Tuning a nanobody against a RelE/ParE family toxin

The site on this Rhodospirillales toxin, part of a type II toxin-antitoxin system, mixes oily leucines and a phenylalanine with arginines and acidic residues. A binder has to cover the hydrophobic surface without stranding the charges beside it.

The target sequence: MRITFSPAAQTDLEEIGDAIASDNPSRAISFIQEIRQHCDAIVTAPRAAPERNDLAPGLRMLVHGNYLIFYRILDREIRIERVLHGARNILALLG

The starting nanobody: DVQLQESGGGSVQAGGSLTLSCTASGLTFSFNIMGWYRQAPGKERELIATILGTDIPSYKDSVQGRFIITRDNTGDNTKSTVTLQMNRLKPEDTAVYYCNTRDLLTGVQTWGQGTRVTVSS

This is the structural model for those sequences.
């Protein structure tokens, strides 16, 4: 079973990294690696994060600091669907 | 197709309260976020509150603590009612309020027709 990133999740990571890099390029790199490592660890316990079927069927939500990581367990992969900053970033990104 | 219908707008004196409602239908197993925008005369439309699922709300600073967004889903999540409870209203809250939904996987948005809120001093 492998970890994949949806196109939207890849864009999310790029935007998160770009926002941090404006002040701290080294931290942007390390933070994106932290998120990727957290996602990679899902393979060891794919069902540990709570289901959020109220958001979408089969969707799970994992917390990483101020970020919410949304993923699904598929037949041969774990797909990361979105990576969103909590309440503040969601409002800013959509507004 | 997703359909949104707002209601609850009207006129109220400063310090008063209003409750806006938005009924959404046609939400077929989508990963969506719903919210309220408003547009005051001569101003750009602004996002003021969102809710992800039924339990993750977010608010613009200008309404934080005065407005409460809630959401109830019915059926198999194909229908939703989103409510905006507006308290301690001020004349600067005068605007047309729009309900919105965005599919977080596809980016597709749907807008309501708007409901007018007028707050008299």
């Amino acid at each position: 079973m492998r970890i994949t990133f949806s196109p939207a999740a890849q864009t999310d990571l790029e935007e998160i990294g770009d926002a941090i890099a404006s002040d701290n390029p080294s931290r942007a790199i390390s933070f994106i690696q932290e998120i990727r490592q957290h996602c990679d660890a899902i393979v060891t316990a794919p069902r540990a994060a709570p289901e959020r079927n109220d958001l979408a069927p089969g969707l799970r939500m994992l917390v990483h600091g101020n970020y919410l990581i949304f993923y699904r367990i598929l037949d041969r992969e774990i797909r990361i669907e979105r990576v969103l900053h909590g309440a503040r970033n969601i409002l800013a990104l959509l507004g | 197709d997703v359909q949104l219908q707002e209601s609850g707008g009207g006129s109220v004196q400063a310090g008063g309260s209003l409750t806006l409602s938005c009924t959404a239908s046609g939400l077929t197993f989508s990963f969506n976020i719903m919210g309220w925008y408003r547009q005051a005369p001569g101003k750009e439309r602004e996002l003021i509150a969102t809710i992800l699922g039924t339990d993750i709300p977010s608010y613009k600073d200008s309404v934080q603590g005065r407005f409460i967004i809630t959401r109830d889903n019915t059926g198999d999540n194909t229908k939703s009612t989103v409510t905006l409870q507006m308290n301690r209203l001020k004349p600067e809250d005068t605007a047309v309020y729009y309900c919105n939904t965005r599919d977080l996987l596809t980016g597709v948005q749907t807008w309501g027709q708007g409901t007018r809120v007028t707050v008299s001093s």

Residues are numbered sequentially along each chain, without an antibody numbering scheme, and every mutation is in the nanobody. All structures and changes in binding are computed predictions, with no measurement to confirm them.

1. Phe29 to His and Ser30 to Asn, both in CDR1, give a candidate that far outperforms the start in silico. His29 rests on target Ala56, whereas phenylalanine lay against Pro57. Ser30 only grazed the target, but Asn30 packs against its Leu55 and forms a backbone-to-backbone hydrogen bond there, suggesting a better-seated loop. Both mutations carry forward.

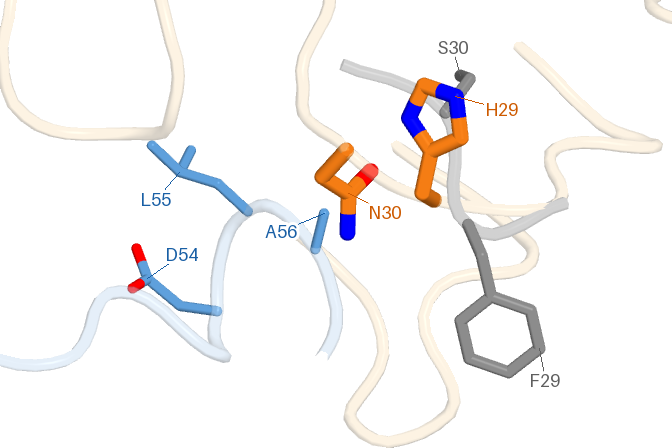
Phe29 to His and Ser30 to Asn near target Leu55 and Ala56, with the old binder overlaid on the new pose (old side chains gray, new orange, target blue). Each close-up shows one of several predicted models, with close polar atoms joined by dashes; the text follows the consensus of the predictions, so the two can differ.

2. With Phe31 to Trp in CDR1 and Gly53 to Asn in CDR2, the candidate badly underperforms the best design so far in silico. No reliable binding arrangement emerges. Phe31 sat among target Leu55, Leu59, Phe70 and Arg82, and Gly53 skimmed Leu55, so either larger replacement may crowd that patch.

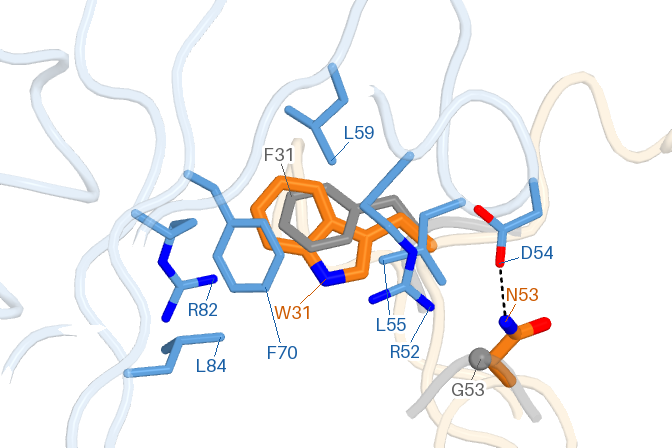
Phe31 to Trp and Gly53 to Asn around target Leu55, Leu59 and Phe70.

3. Ser58 to Thr in CDR2, paired with Leu104 to Phe in CDR3, underperforms by a wide margin in silico. Ser58 hydrogen-bonded to the backbone of target Ala87, while Leu104 held target Arg82 through packing and a backbone hydrogen bond. The variant's placement is too uncertain to show what goes wrong.

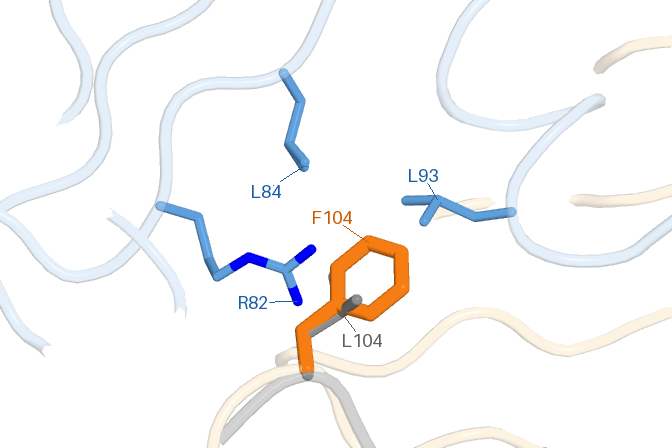
Leu104 to Phe near target Arg82 and Leu84.

4. Ile33 to Val in CDR1 comes with Leu104 to Tyr, and the pair heavily underperforms in silico. Isoleucine reached target Ile90, Leu93 and Leu94, while the shorter valine reaches only Leu94. Tyr104 keeps the Arg82 contacts and adds target Leu84, so lost hydrophobic coverage at 33 is one plausible cost.

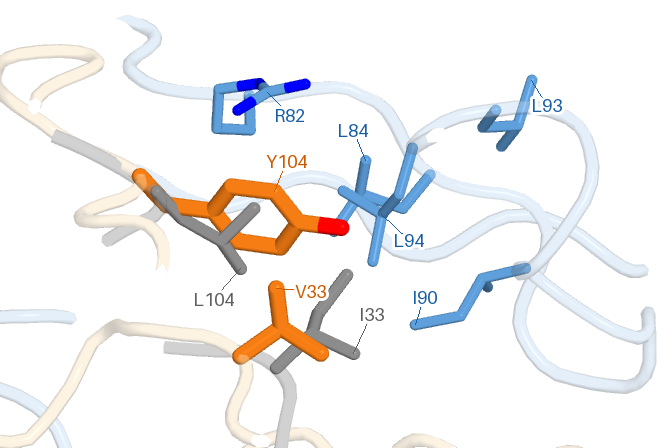
Ile33 to Val and Leu104 to Tyr with target Arg82, Leu84, Ile90, Leu93 and Leu94.

5. A candidate carrying Ile33 to Met and, in CDR3, Leu105 to Gln underperforms in silico. Met33 keeps target Ile90 and Leu94 but misses Leu93. Gln105 trades packing on target Glu81 for a hydrogen bond to Arg72, and Asn30 gains one to the target's Asp54 backbone. These bonds may not repay the lost packing.

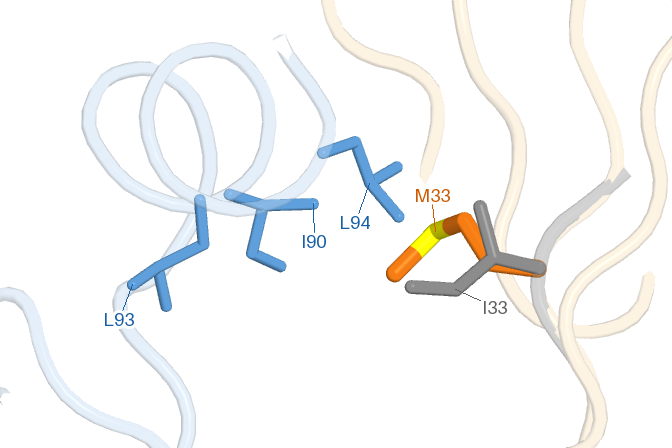
Ile33 to Met beside target Ile90, Leu93 and Leu94.

6. Combining His29 to Ile with Ile33 to Phe, the next candidate underperforms sharply in silico. Ile29 gives up target Ala56 and finds no lasting partner. Phe33, despite its size, touches target Ile90 and Leu94 but not Leu93. Either loss could matter.

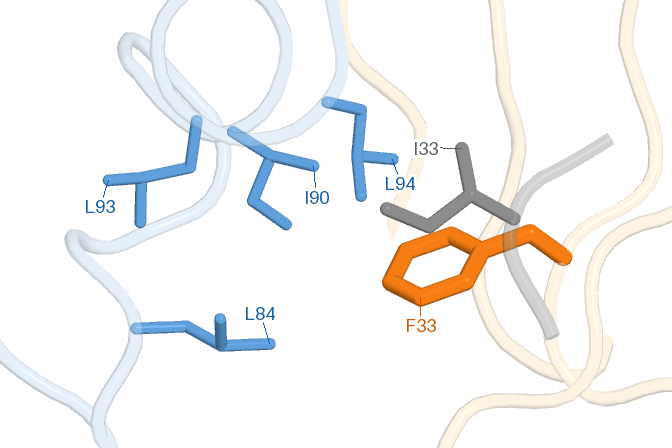
Ile33 to Phe among target Leu84, Ile90, Leu93 and Leu94.

7. Asn30 to Thr plus Asp55 to Leu in CDR2 severely underperforms in silico, with no dependable docking geometry. Asn30 lay against target Leu55, and binder Asp55 formed a salt bridge with target Arg52. Leucine cannot pair with that charge, though the branched threonine could also disturb CDR1.

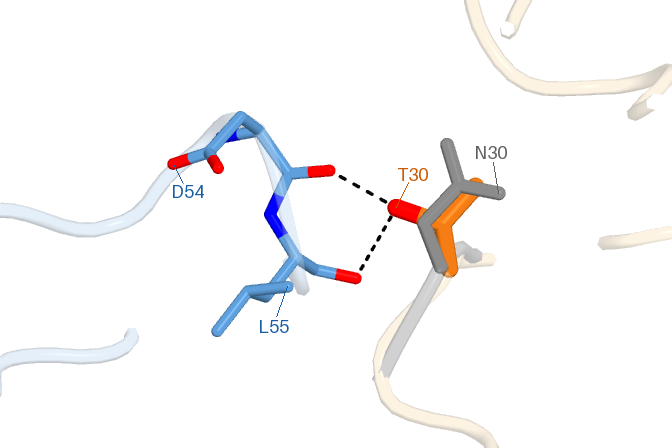
Asn30 to Thr next to target Asp54 and Leu55.

8. When His29 to Phe joins Ile33 to Leu, the result greatly underperforms in silico. The restored phenylalanine leaves target Ala56 and only brushes Leu55. Leu33 holds target Ile90 and Leu94 while losing Leu93. This comparison alone cannot separate the two effects.

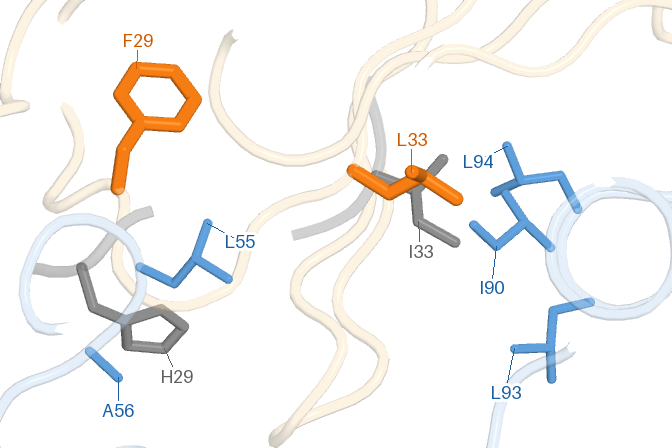
His29 to Phe and Ile33 to Leu with target Leu55, Ala56, Ile90, Leu93 and Leu94.

9. Ile33 to Leu, now with Leu105 to Phe, outperforms the best design so far in silico. Leu105 touched only target Glu81, whereas the broader ring also spans Ala56 and Arg72, a plausible source of the gain. Leu33 again misses target Leu93, so that contact looks dispensable, casting suspicion on Phe29 in candidate 8. Both mutations are kept.

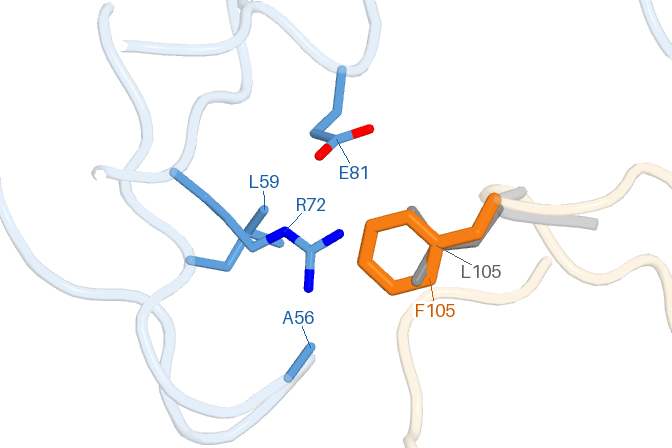
Leu105 to Phe beside target Ala56, Arg72 and Glu81.

10. Phe31 to Ile together with Phe105 to Asn underperforms drastically in silico. The model cannot place this nanobody with any certainty. The mutations remove the rings covering the target's Leu55 patch and its Arg72 and Glu81, probably leaving both underfilled.

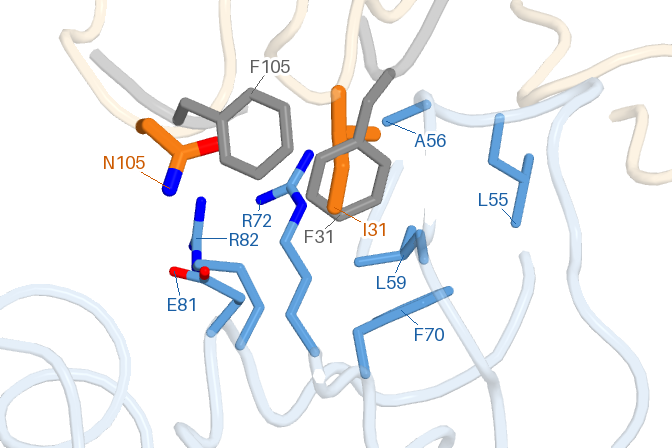
Phe31 to Ile and Phe105 to Asn near target Leu55, Phe70, Arg72 and Glu81.

11. Two CDR2 mutations, Ile56 to Val and Ser58 to Ala, yield a candidate that underperforms in silico. Val56 no longer reaches target Leu68. Ala58 touches target Leu91 but lacks the hydroxyl that bonded to the Ala87 backbone. New contacts elsewhere, including Phe105 against target Leu59, apparently do not compensate.

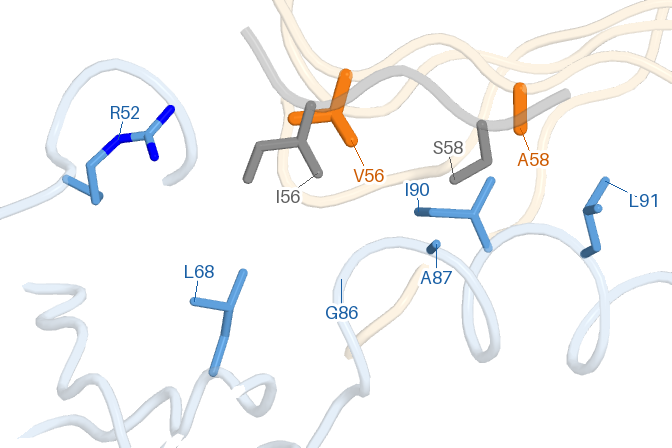
Ile56 to Val and Ser58 to Ala around target Leu68, Ala87 and Leu91.

12. The pairing of Phe31 to Leu and Phe105 to Ser strongly underperforms in silico, and its bound position is unresolved. Leucine stays hydrophobic but lacks a flat face for the target's Leu55 patch, and serine is probably too short to span target Ala56, Arg72 and Glu81.

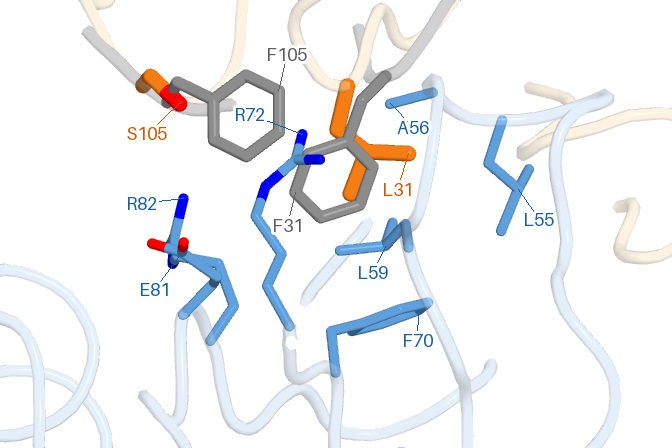
Phe31 to Leu and Phe105 to Ser near target Leu55, Ala56, Arg72 and Glu81.

13. Next come Phe31 to Tyr and, in CDR2, Leu52 to Val, which underperform by a long way in silico. No trustworthy complex forms. Both original residues leaned on target Phe70. Tyrosine may push a hydroxyl into oily surroundings, while valine may fall short of that ring.

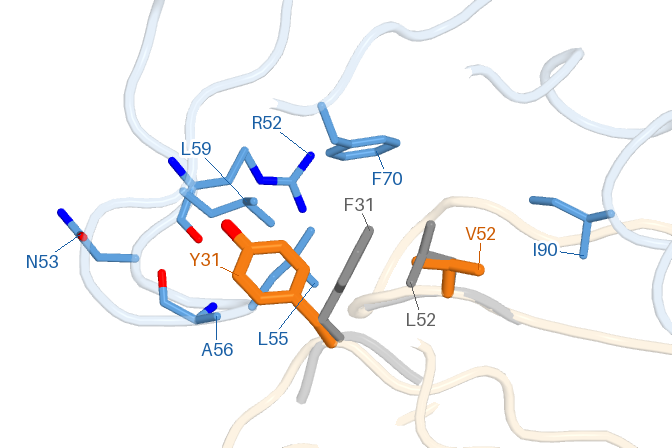
Phe31 to Tyr and Leu52 to Val near target Leu55 and Phe70, with the variant overlaid on the earlier pose.

14. Ser58 to Asn with Phe105 to Lys underperforms in silico. Asn58 still touches target Ala87 but loses the hydrogen bond to its backbone. Lys105 makes no stable contact where the ring packed, perhaps because target Arg72 offsets the attraction of neighbouring Glu81.

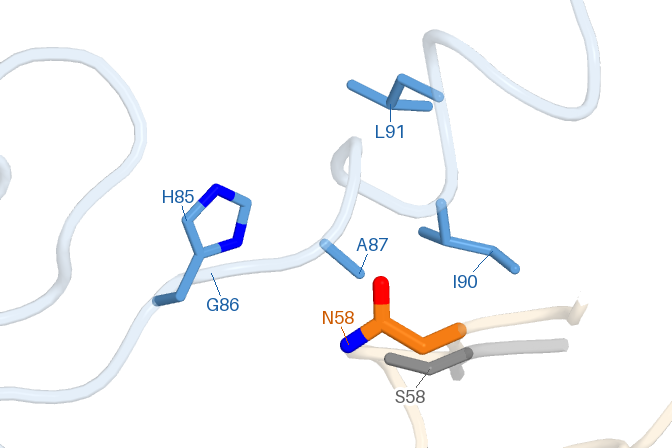
Ser58 to Asn near target Ala87, Ile90 and Leu91.

15. This candidate takes Leu33 to Gly and, in CDR2, Thr50 to Ile, and it underperforms in silico. Glycine abandons target Ile90 and Leu94. Ile50 packs against Ile90, which threonine only grazed, but that seems an incomplete substitute for a side chain at 33.

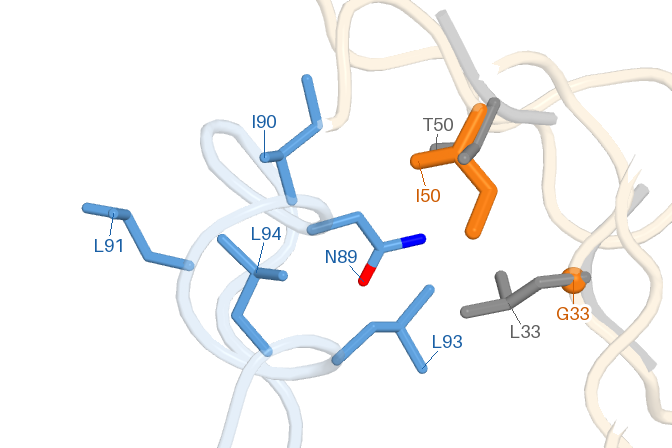
Leu33 to Gly and Thr50 to Ile beside target Ile90, Leu91 and Leu94.

16. With Asn30 to Arg and Ile56 to Leu, the nanobody outperforms the best design so far in silico. Arg30 keeps the packing and backbone bond with target Leu55, and Leu56 stays on target Leu68. Binder Leu52 now also meets target Leu55, hinting at a closer fit, but the contacts otherwise explain little. Both mutations carry forward.

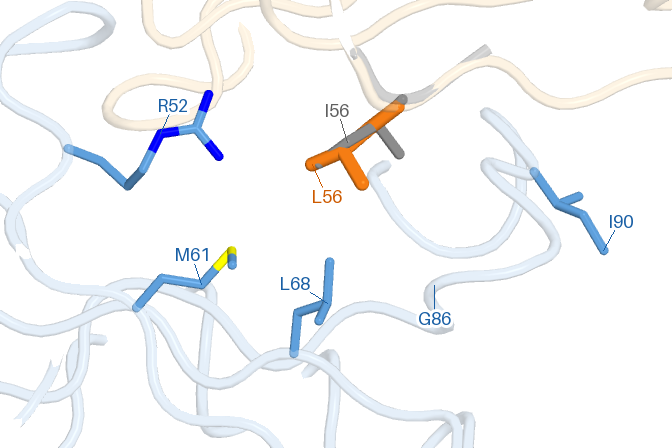
Ile56 to Leu near target Arg52, Met61 and Leu68.

17. Leu56 to Asp and Phe105 to Met together markedly underperform in silico. The charged Asp56 leaves oily target Leu68, and Met105 retains only target Glu81. The disruption appears to spread: the Asp55 salt bridge goes, as does the packing of Leu52 on target Phe70 and Leu104 on target Arg82.

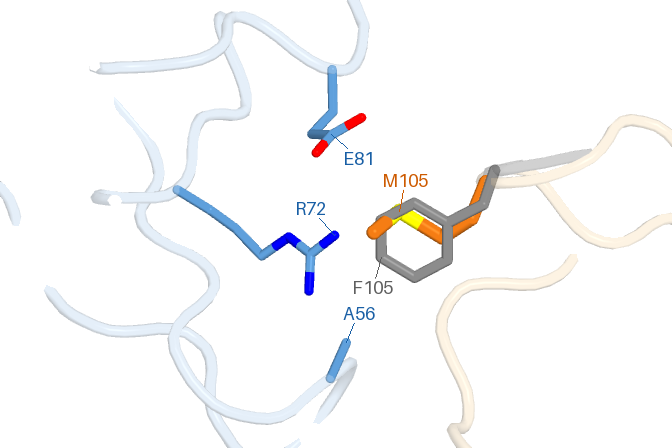
Phe105 to Met beside target Ala56, Arg72 and Glu81.

18. A candidate with Arg30 to Ser and Phe31 to Met underperforms steeply in silico. Both residues keep their backbone bonds to target Leu55, and Met31 still covers the hydrophobic patch. However, Met31 and Leu104 both lack the earlier packing against target Arg82, suggesting that the ring helps organize this corner.

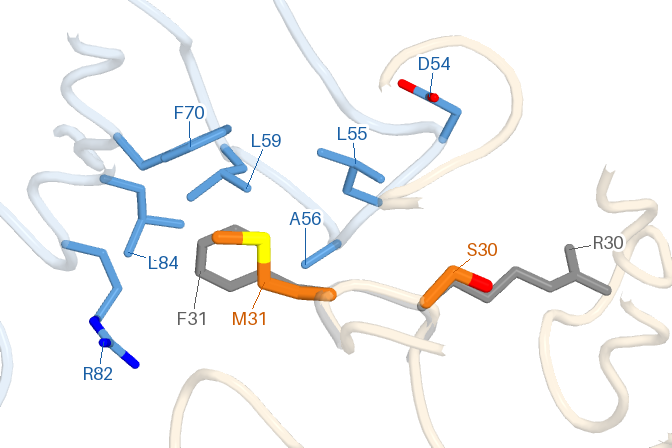
Arg30 to Ser and Phe31 to Met around target Leu55, Phe70 and Arg82.

19. Phe31 to Val alongside Phe105 to Lys underperforms very substantially in silico, leaving no credible bound structure. Lys105 still allowed a defined complex in candidate 14, so suspicion falls on valine, which is probably too small for the target's Leu55 patch.

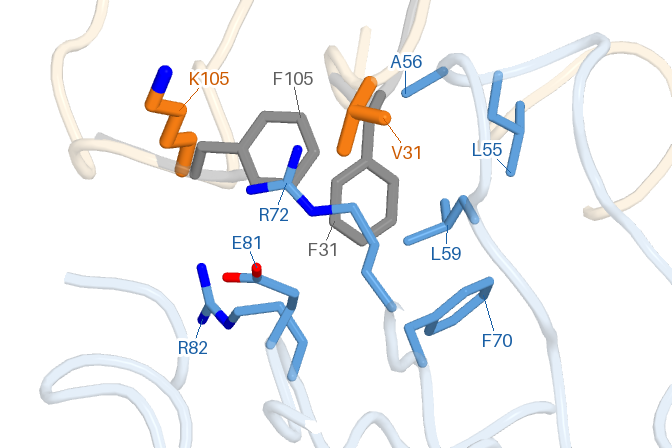
Phe31 to Val and Phe105 to Lys near target Leu55, Phe70 and Arg72, with the variant overlaid on the earlier pose.

The overall best is candidate 16, which far outperforms the start in silico and has a confidently predicted interface. It carries His29, Arg30, Leu33, Leu56 and Phe105.

Its sequence: DVQLQESGGGSVQAGGSLTLSCTASGLTHRFNLMGWYRQAPGKERELIATILGTDLPSYKDSVQGRFIITRDNTGDNTKSTVTLQMNRLKPEDTAVYYCNTRDLFTGVQTWGQGTRVTVSS

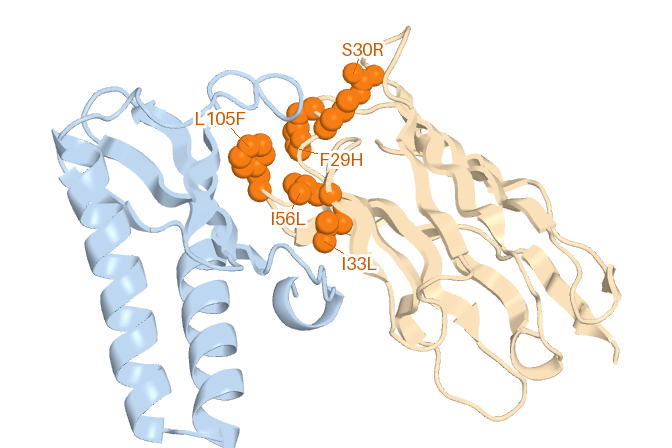
The final complex, with the target pale blue, the binder pale orange and side chains that differ from the start as orange spheres.

What does this target want? The predictions favor phenylalanine at binder position 31, supported by Leu52, against the target's patch of Leu55, Leu59 and Phe70. Every candidate replacing Phe31 fares far worse, whether the substitute is larger, smaller or more polar. They also favor a ring at 105 across target Ala56, Arg72 and Glu81, and leucines at 33, 56 and 104 against target Leu94, Leu68 and Arg82, respectively.

Around that packing, the models prefer His29 beside target Ala56, Arg30 with its backbone bonded to target Leu55, Asp55 paired with target Arg52, and the small Ser58 hydroxyl on the target's Ala87 backbone. Because mutations always come in pairs here, each preference is an inference. On that footing, the predictions argue against shrinking the hydrophobic side chains, putting charge at 56 or 105, and giving up the salt bridge or the serine's hydrogen bond.